# Designing a minibinder for a DinB-like protein

A histidine stands on a helix of our target, a DinB-like domain-containing protein from Agrococcus, offering a ring that can both pack and hydrogen-bond. Facing it is a helical minibinder of 68 residues. All structures and binding effects here are computed, and none has been measured.

Target: METKERLIAAIALFDAEVQDAADNIGLQSACSEWTIGELIRHVVHVQRELTLRLLAGQEPGRMQGMIDVNDYAAVQEWDAVRDELRAALESADADQITNRFTLPALDMTLHAWDVRGGLVHVGLTEPLEFDSRTLTWLEAFKKHAPEELIRKPAMFAAEVPAADDASPTARYMAWAGRPQPFASVE

Starting binder: MYEEIFEKFKKILERLKDEGDLDYDKMLDAMKEIIESEGFDEEDFEDNIYYAEIMVDLFLWINAYFER

The predicted pose of the binder on its target:
């Protein structure tokens, strides 16, 4: 999967999970520090400070933080940035979409799982399962990602154990420091 | 394994950062010069280019997150 395709797919995946979670925005996400609304506000911030700036030929801004709105506005702000991302990608020259856009695509892809995880935790849905094309490029990232750099607080928490029968998606997310979202409720 | 080439990449990225050169293309070019000097076959060369791209991205992400 080419990096532009990864980015288009990541936007669509995160969008689908945001829309499905819209009535439950106050629930804890699979990221222990954020509710679903806070997670969306963080993703919007990152896409504005990273992806849109890179597409405009600019260096990233400060990516720590989240947009300063209440959680109920988070979906509306995501809708806006999603549409901006899609418009910018449609007008971008093919040479602008380099492997530098791997981290933006990764951020949205993994956080889609985190949004769904909030609903899974309370029994409203099943865990997100990535398709084989997505898992292929996620595993390539894992193969090439230096452990020393990825375990900073801003990237991944420490790897956690995966169940012996974990799906390929659940096993990848355990490597990414995400425990299963519903284990403690049962 | 990338352990030996990781240390070479880390040293040059830290030096460029200390000099104020947080430019993706400059950092990647410096890492590419190291890869070229290693004499990899075609498959390992392309694999290490991808590794360098990911490492520069992670390095700059961490800087934009913690140091800006």
């Amino acid at each position: 999967m080419e990096t532009k395709e990864r980015l288009i797919a990541a936007i669509a995946l995160f969008d689908a999970e945001v829309q499905d979670a819209a009535d439950n925005i106050g629930l804890q996400s699979a990221c222990s520090e954020w509710t679903i609304g806070e997670l969306i506000r963080h993703v919007v911030h990152v896409q504005r400070e990273l992806t849109l700036r890179l597409l405009a030929g600019q260096e990233p801004g400060r990516m720590q933080g989240m947009i300063d709105v209440n959680d109920y506005a988070a979906v509306q702000e995501w809708d806006a940035v999603r549409d901006e991302l899609r418009a910018a990608l449609e007008s971008a020259d093919a040479d602008q979409i380099t492997n530098r856009f791997t981290l933006p695509a990764l951020d949205m892809t993994l956080h889609a799982w985190d949004v769904r995880g909030g609903l899974v935790h309370v029994g409203l849905t099943e865990p997100l399962e990535f398709d084989s094309r997505t898992l292929t490029w996620l595993e390539a990232f894992k193969k090439h990602a230096p452990e020393e750099l990825i375990r900073k607080p801003a990237m991944f928490a420490a790897e956690v154990p995966a169940a012996d029968d974990a799906s390929p998606t659940a096993r990848y997310m355990a490597w990414a420091g995400r425990p299963q979202p519903f284990a403690s409720v049962e | 394994m990338y352990e030996e080439i990781f240390e070479k990449f880390k040293k040059i990225l830290e030096r460029l950062k200390d000099e104020g050169d947080l430019d993706y293309d400059k950092m990647l070019d410096a890492m590419k010069e190291i890869i070229e000097s290693e004499g990899f076959d075609e498959e390992d060369f392309e694999d290490n280019i991808y590794y360098a791209e990911i490492m520069v991205d992670l390095f700059l992400w961490i800087n934009a997150y913690f140091e800006r």

That histidine is the target's His144. The binder's third helix runs past it toward target Leu103 and Met155, while the first helix lies against target Pro146 and Glu148. Every substitution is in the binder, and each candidate is compared with the reference, the best design so far.

## Y51F+M55W

What happens when Tyr51 loses its hydroxyl and Met55 becomes tryptophan? Predicted affinity falls sharply. In the reference, these third-helix residues rest on the target, Tyr51 on His144 and Pro146, Met55 on Leu149. The candidate has no reliable placement. A bulky indole may not fit where flexible methionine does, but the missing hydroxyl could also matter.

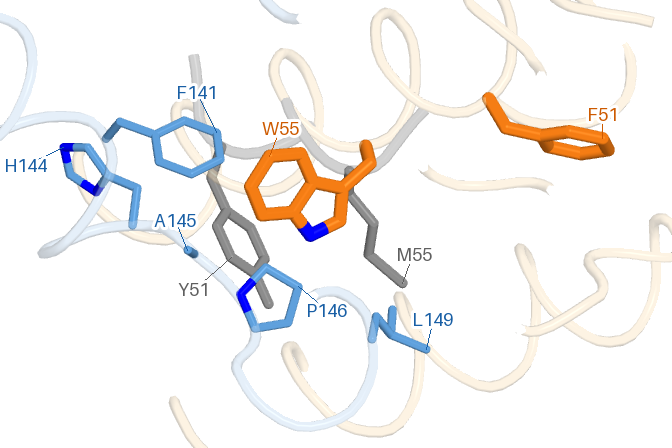
Y51F+M55W beside target His144, Pro146 and Leu149, with old side chains gray, new ones orange and target residues blue. In every panel, a dashed line is a polar contact in that particular model; the text counts only contacts that most of the models share.

## D47S+A64V

How does the third helix take serine at 47 and valine at 64? Predicted affinity hardly moves, and the reference stays. Ser47 keeps aspartate's hydrogen bond to target His144 but gives up the salt bridge to Lys143. The backbone bond to target Met63 passes from binder position 64 to Tyr65. The salt bridge appears dispensable, unless new packing by binder Phe66 offsets its loss.

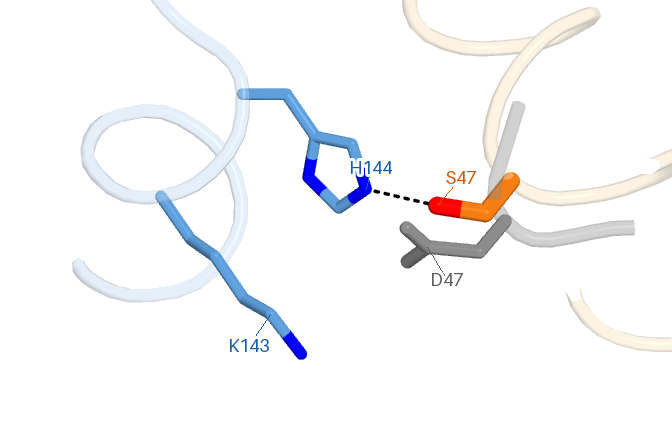
D47S with target Lys143 and His144.

## Y50I+L60S

Suppose Tyr50 becomes isoleucine and Leu60 serine? The candidate is predicted to bind much worse, with no dependable pose. Tyr50 had packed against target Asn99 and His144, which a shorter, branched side chain may not span. Leu60 only grazes target Arg100, so any cost there might lie in the binder's own fold.

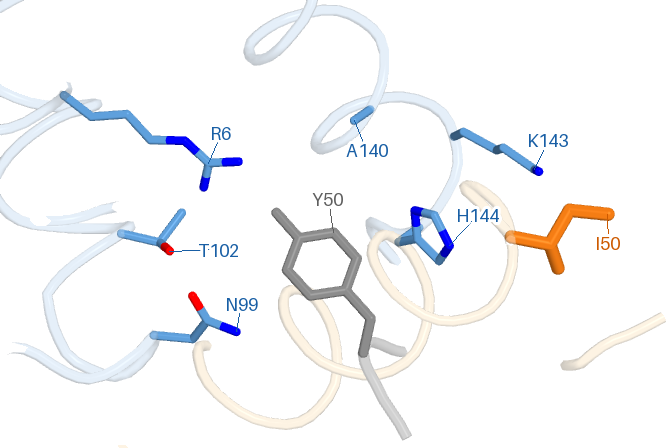
Y50I, overlaid on the earlier pose, near target Asn99 and His144.

## D23S+Y65G

What about two loop substitutions, serine for Asp23 and glycine for Tyr65? Predicted affinity rises, and this candidate becomes the reference. Position 23 has no lasting target contact either way. Tyr65 had lain on target His42, Met63, Gln64 and Ala154, whereas glycine just brushes Met63.

The binder shifts, bringing its Ile62 onto target Ala154, its Phe66 onto Glu49 and its Asn63 backbone into a bond with Arg62. The salt bridge from binder Lys10 to target Glu148 is lost. Glycine plausibly lets the tail settle differently, though Ser23 may contribute.

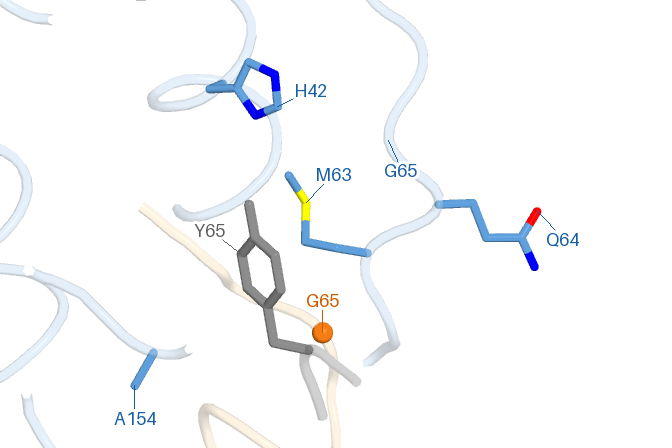
Y65G with target His42, Met63, Gln64 and Ala154.

## D47E+E67P

Does it help to lengthen Asp47 to glutamate and put proline at 67 in the tail? The pair is predicted to destabilize the complex. Glu47 forms a salt bridge with target Lys143 and still bonds to His144, but Pro67 loses glutamate's contact with target Pro153. Binder Leu58 also leaves target Pro146 and Met155, and binder Trp61 leaves Asp107. The added charge pairing apparently cannot pay for that packing.

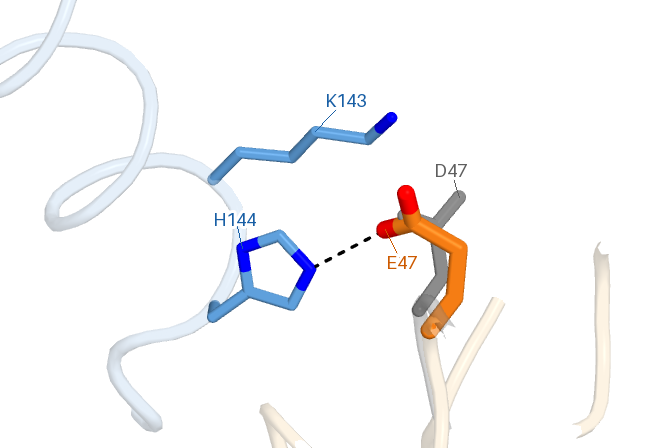
D47E with target Lys143 and His144.

## F40L+D57Q

What follows from leucine at 40 and glutamine at 57? Predicted affinity drops steeply, and no convincing pose emerges. Asp57 had rested on target Leu103, while Phe40, in a loop, makes no steady target contact. The contacts do not explain this result, although Phe40 might support the binder's fold.

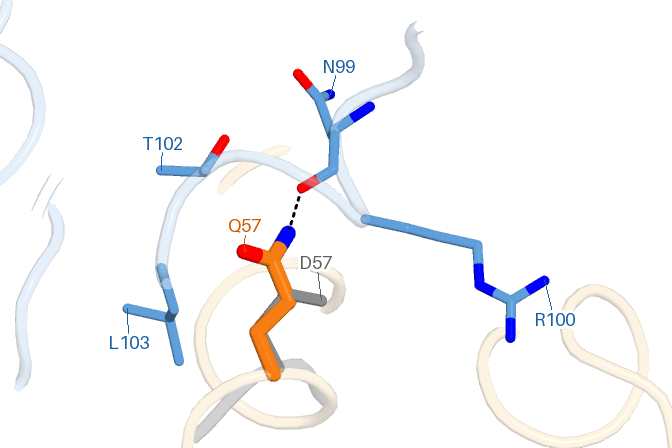
D57Q with target Asn99, Arg100 and Leu103.

## F6H+E67K

Can histidine replace Phe6 in the first helix while Glu67 becomes lysine? This candidate is predicted to bind far worse. Phe6 covers target Pro146, Glu148 and Leu149, but the smaller, more polar histidine keeps only Pro146. Lys67 loses touch with target Pro153. The binder moves, pulling its Ile54 off target His144 and its Trp61 off Val46, so the damage seems to spread along the interface.

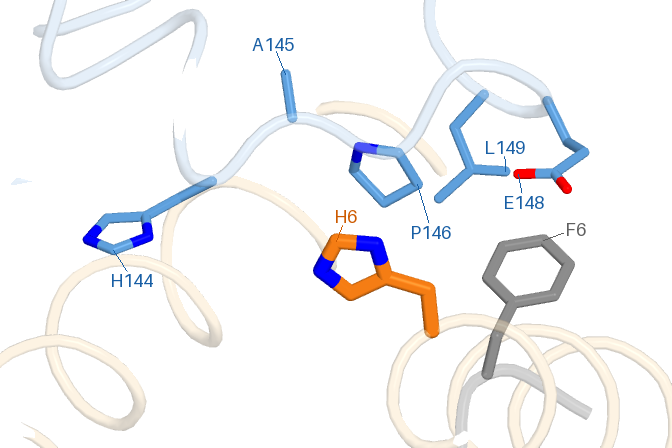
F6H with target Pro146, Glu148 and Leu149.

## N63W+R68H

How do tryptophan at 63 and histidine at the binder's last position fare? They are predicted to destabilize the complex severely, leaving its pose uncertain. In the reference, the Asn63 backbone bonds to target Arg62. Binder Arg68 packs on target Trp34, pairs with Glu33 and makes a backbone bond to Ala154. Histidine lacks arginine's reach and dependable charge, though the added bulk at 63 could equally be responsible.

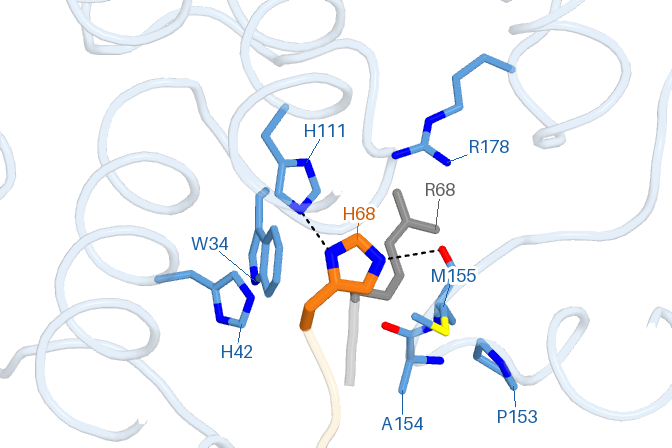
R68H with target Trp34, Pro153 and Ala154.

## F6L+A64G

What if Phe6 becomes leucine and Ala64 glycine? Predicted affinity falls a long way. Leu6 merely skims target Leu149, giving up phenylalanine's packing on Pro146 and Glu148. Gly64 loses alanine's backbone bond to target Met63, and the pose shifts. Hydrophobicity alone may be insufficient at 6, while glycine may loosen the end of the third helix.

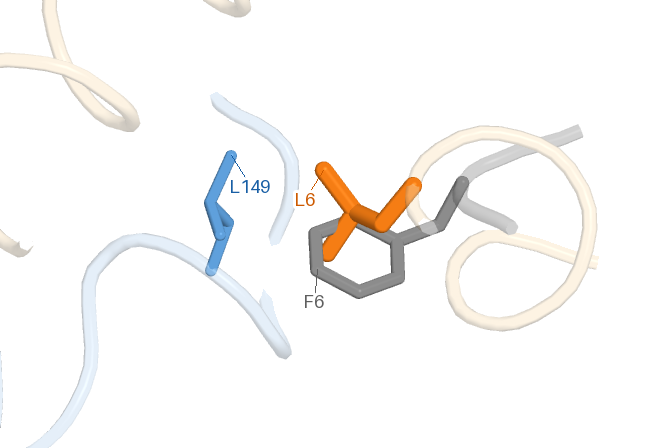
F6L near target Leu149, with the old binder overlaid on the new pose.

## Y51F+F66Y

What comes of removing a hydroxyl at 51 and adding one at 66? The exchange is predicted to bind much worse. Tyr66 retains phenylalanine's packing on target Val46, Glu49, Leu50 and Met63, and adds hydrogen bonds to the backbone of Glu49 and Gly61. But the binder shifts, and its Phe51 and Phe6 both leave target Pro146. Both candidates carrying Y51F fare badly, suggesting a role for that hydroxyl, although neither isolates it.

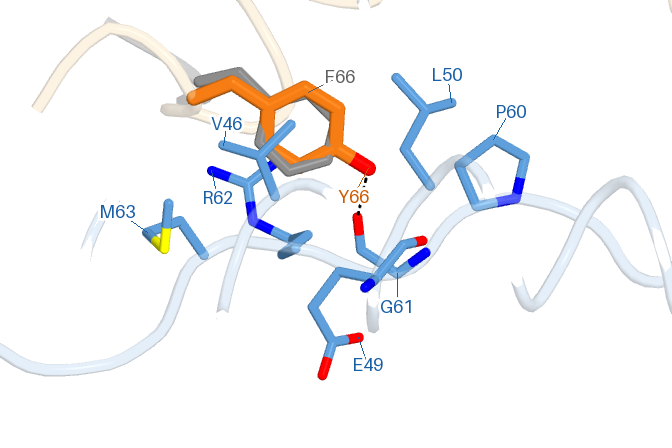
F66Y with target Val46, Glu49, Leu50, Gly61 and Met63.

## M1G+D57N

And glycine at the first position, with asparagine for Asp57? This pair is predicted to stabilize the complex and is carried forward as the reference. Position 1 stays clear of the target. Asn57 keeps aspartate's contact with target Leu103, packs on Arg100 and hydrogen-bonds to the backbone of Asn99. An amide can donate a hydrogen bond where a carboxylate cannot, which makes Asn57 the likelier contributor, though it is not tested alone.

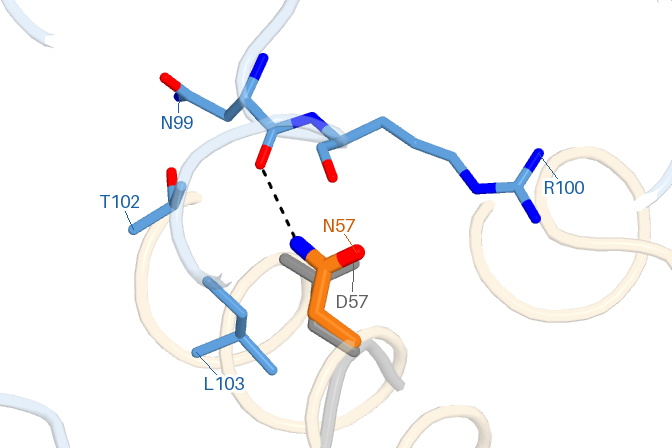
D57N with target Asn99, Arg100 and Leu103.

## F6M+L60G

Will methionine serve at 6, alongside glycine at 60? Predicted affinity plunges, and the candidate cannot be placed with confidence. Methionine lacks the flat face that Phe6 lays on target Pro146, Glu148 and Leu149. Leu60 scarcely meets the target, but glycine there may weaken the third helix.

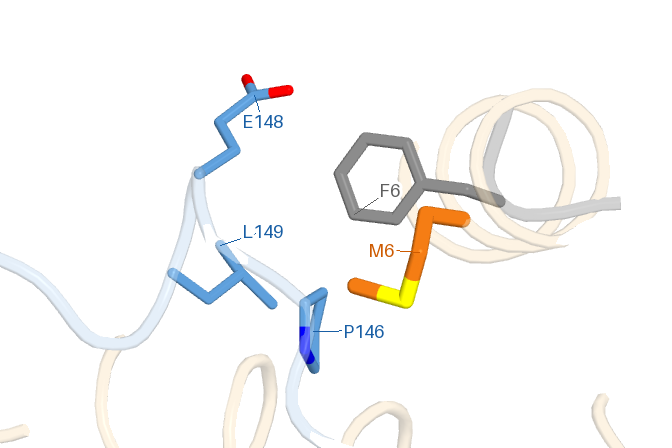
F6M, overlaid on the earlier pose, near target Pro146, Glu148 and Leu149.

## Y51R+E67Q

What do arginine at 51 and glutamine at 67 bring? The candidate is predicted to bind far worse. Arg51 only grazes target His144, where tyrosine packed on both it and Pro146. In this reference Glu67 hydrogen-bonds to target His42 and His111, and Gln67 loses those bonds. Binder Phe6 and Met55 also shed contacts, suggesting that Tyr51 helps seat its neighbors.

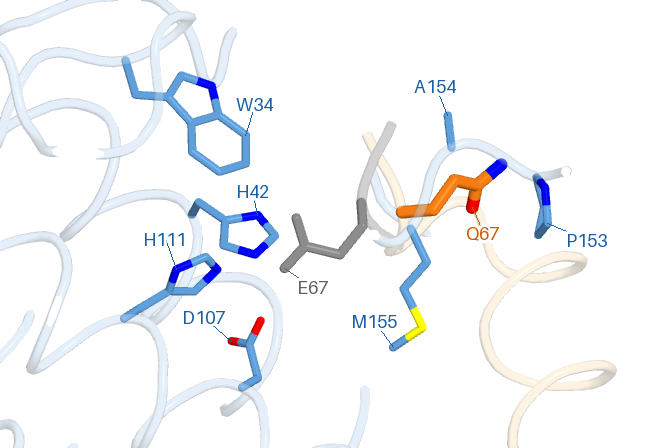
E67Q with target His42, His111, Pro153 and Ala154.

## N57Q+R68Q

Suppose both Asn57 and Arg68 become glutamine? The substitutions are predicted to destabilize the complex greatly, and no trustworthy pose remains. The reference has Asn57 bonded to the backbone of target Asn99, and the Arg68 backbone bonded to Ala154. Glutamine could in principle make either bond, so these contacts leave the loss unexplained.

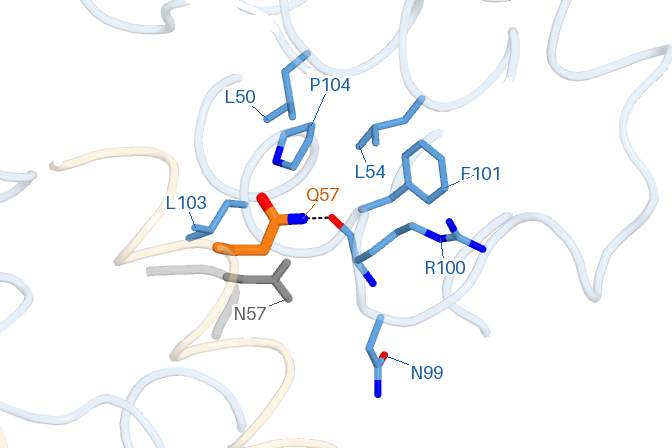
N57Q with target Asn99, Arg100 and Leu103.

## Y50F+G65L

How about phenylalanine for Tyr50 and leucine for Gly65? Predicted affinity falls. Phe50 still packs on target His144 and adds Asn99. Leu65 only brushes target Arg62 and Gln64, while binder Asn63 and Ala64 lose their backbone bonds and binder Phe66 leaves target Val46. With the losses clustered around 65, the tail probably prefers glycine's freedom.

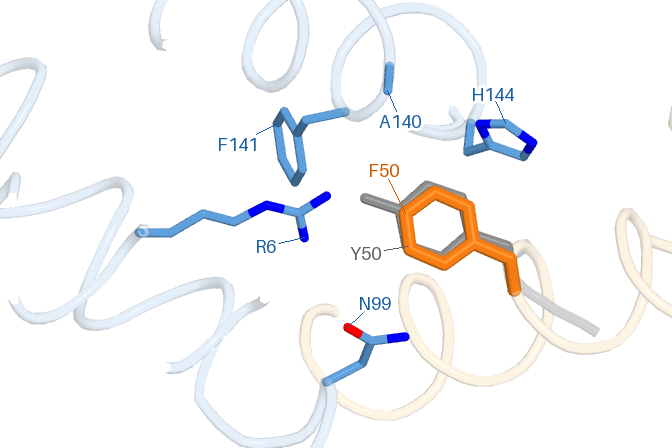
Y50F with target Asn99 and His144.

## N57Q+E67P

What does glutamine at 57 do when paired with proline at 67? Predicted affinity is essentially unchanged, so the reference stands. Gln57 keeps asparagine's bond to the backbone of target Asn99 and extends to those of Thr102 and Leu103. Pro67 trades the bonds to target His42 and His111 for packing on Met63, so gains and losses may cancel. Since glutamine can be accommodated at 57, suspicion in its earlier pairings shifts toward F40L and R68Q, without proof.

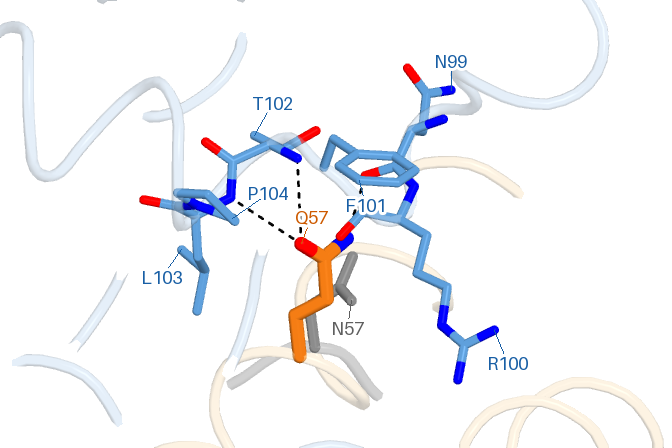
N57Q with target Asn99, Thr102 and Leu103.

## What this target wants from a binder

The best design carries M1G+D23S+D57N+Y65G. It is predicted to bind far better than the start, with a confidently modelled interface.

Final binder: GYEEIFEKFKKILERLKDEGDLSYDKMLDAMKEIIESEGFDEEDFEDNIYYAEIMVNLFLWINAGFER

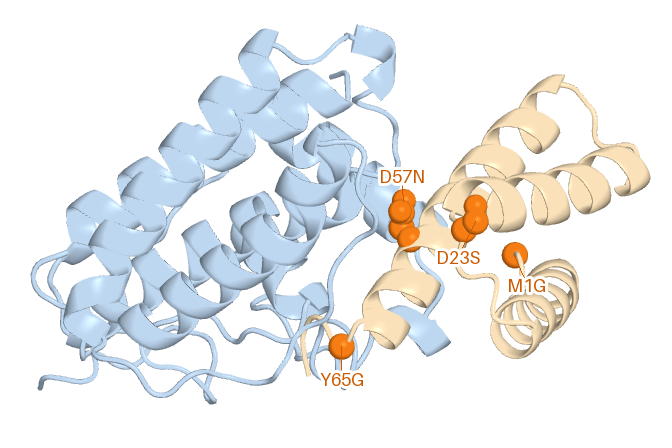
The final complex, target pale blue and binder pale orange, with side chains that differ from the start as orange spheres.

The predictions favor aromatic rings around target His144 and Pro146, supplied by binder Phe6, Tyr50 and Tyr51. Every candidate replacing Phe6 or Tyr51 fares much worse, though always with a second substitution. Along the third helix, binder Ile54, Met55, Leu58 and Trp61 provide hydrophobic packing across target Phe141, Leu149, Leu103 and Met155. Of these, only Met55 is ever varied.

At binder position 57, the predictions favor a neutral amide that can bond to the backbone of target Asn99. In the tail they favor glycine at 65, with Phe66 against target Val46 and Leu50, and Arg68 retained. Glu67 reaches target His42 and His111, but appears replaceable in at least one combination.

They discourage trading packing for a salt bridge at 47, crowding position 65, or shrinking Phe40 and Leu60, which may support the fold despite hardly meeting the target.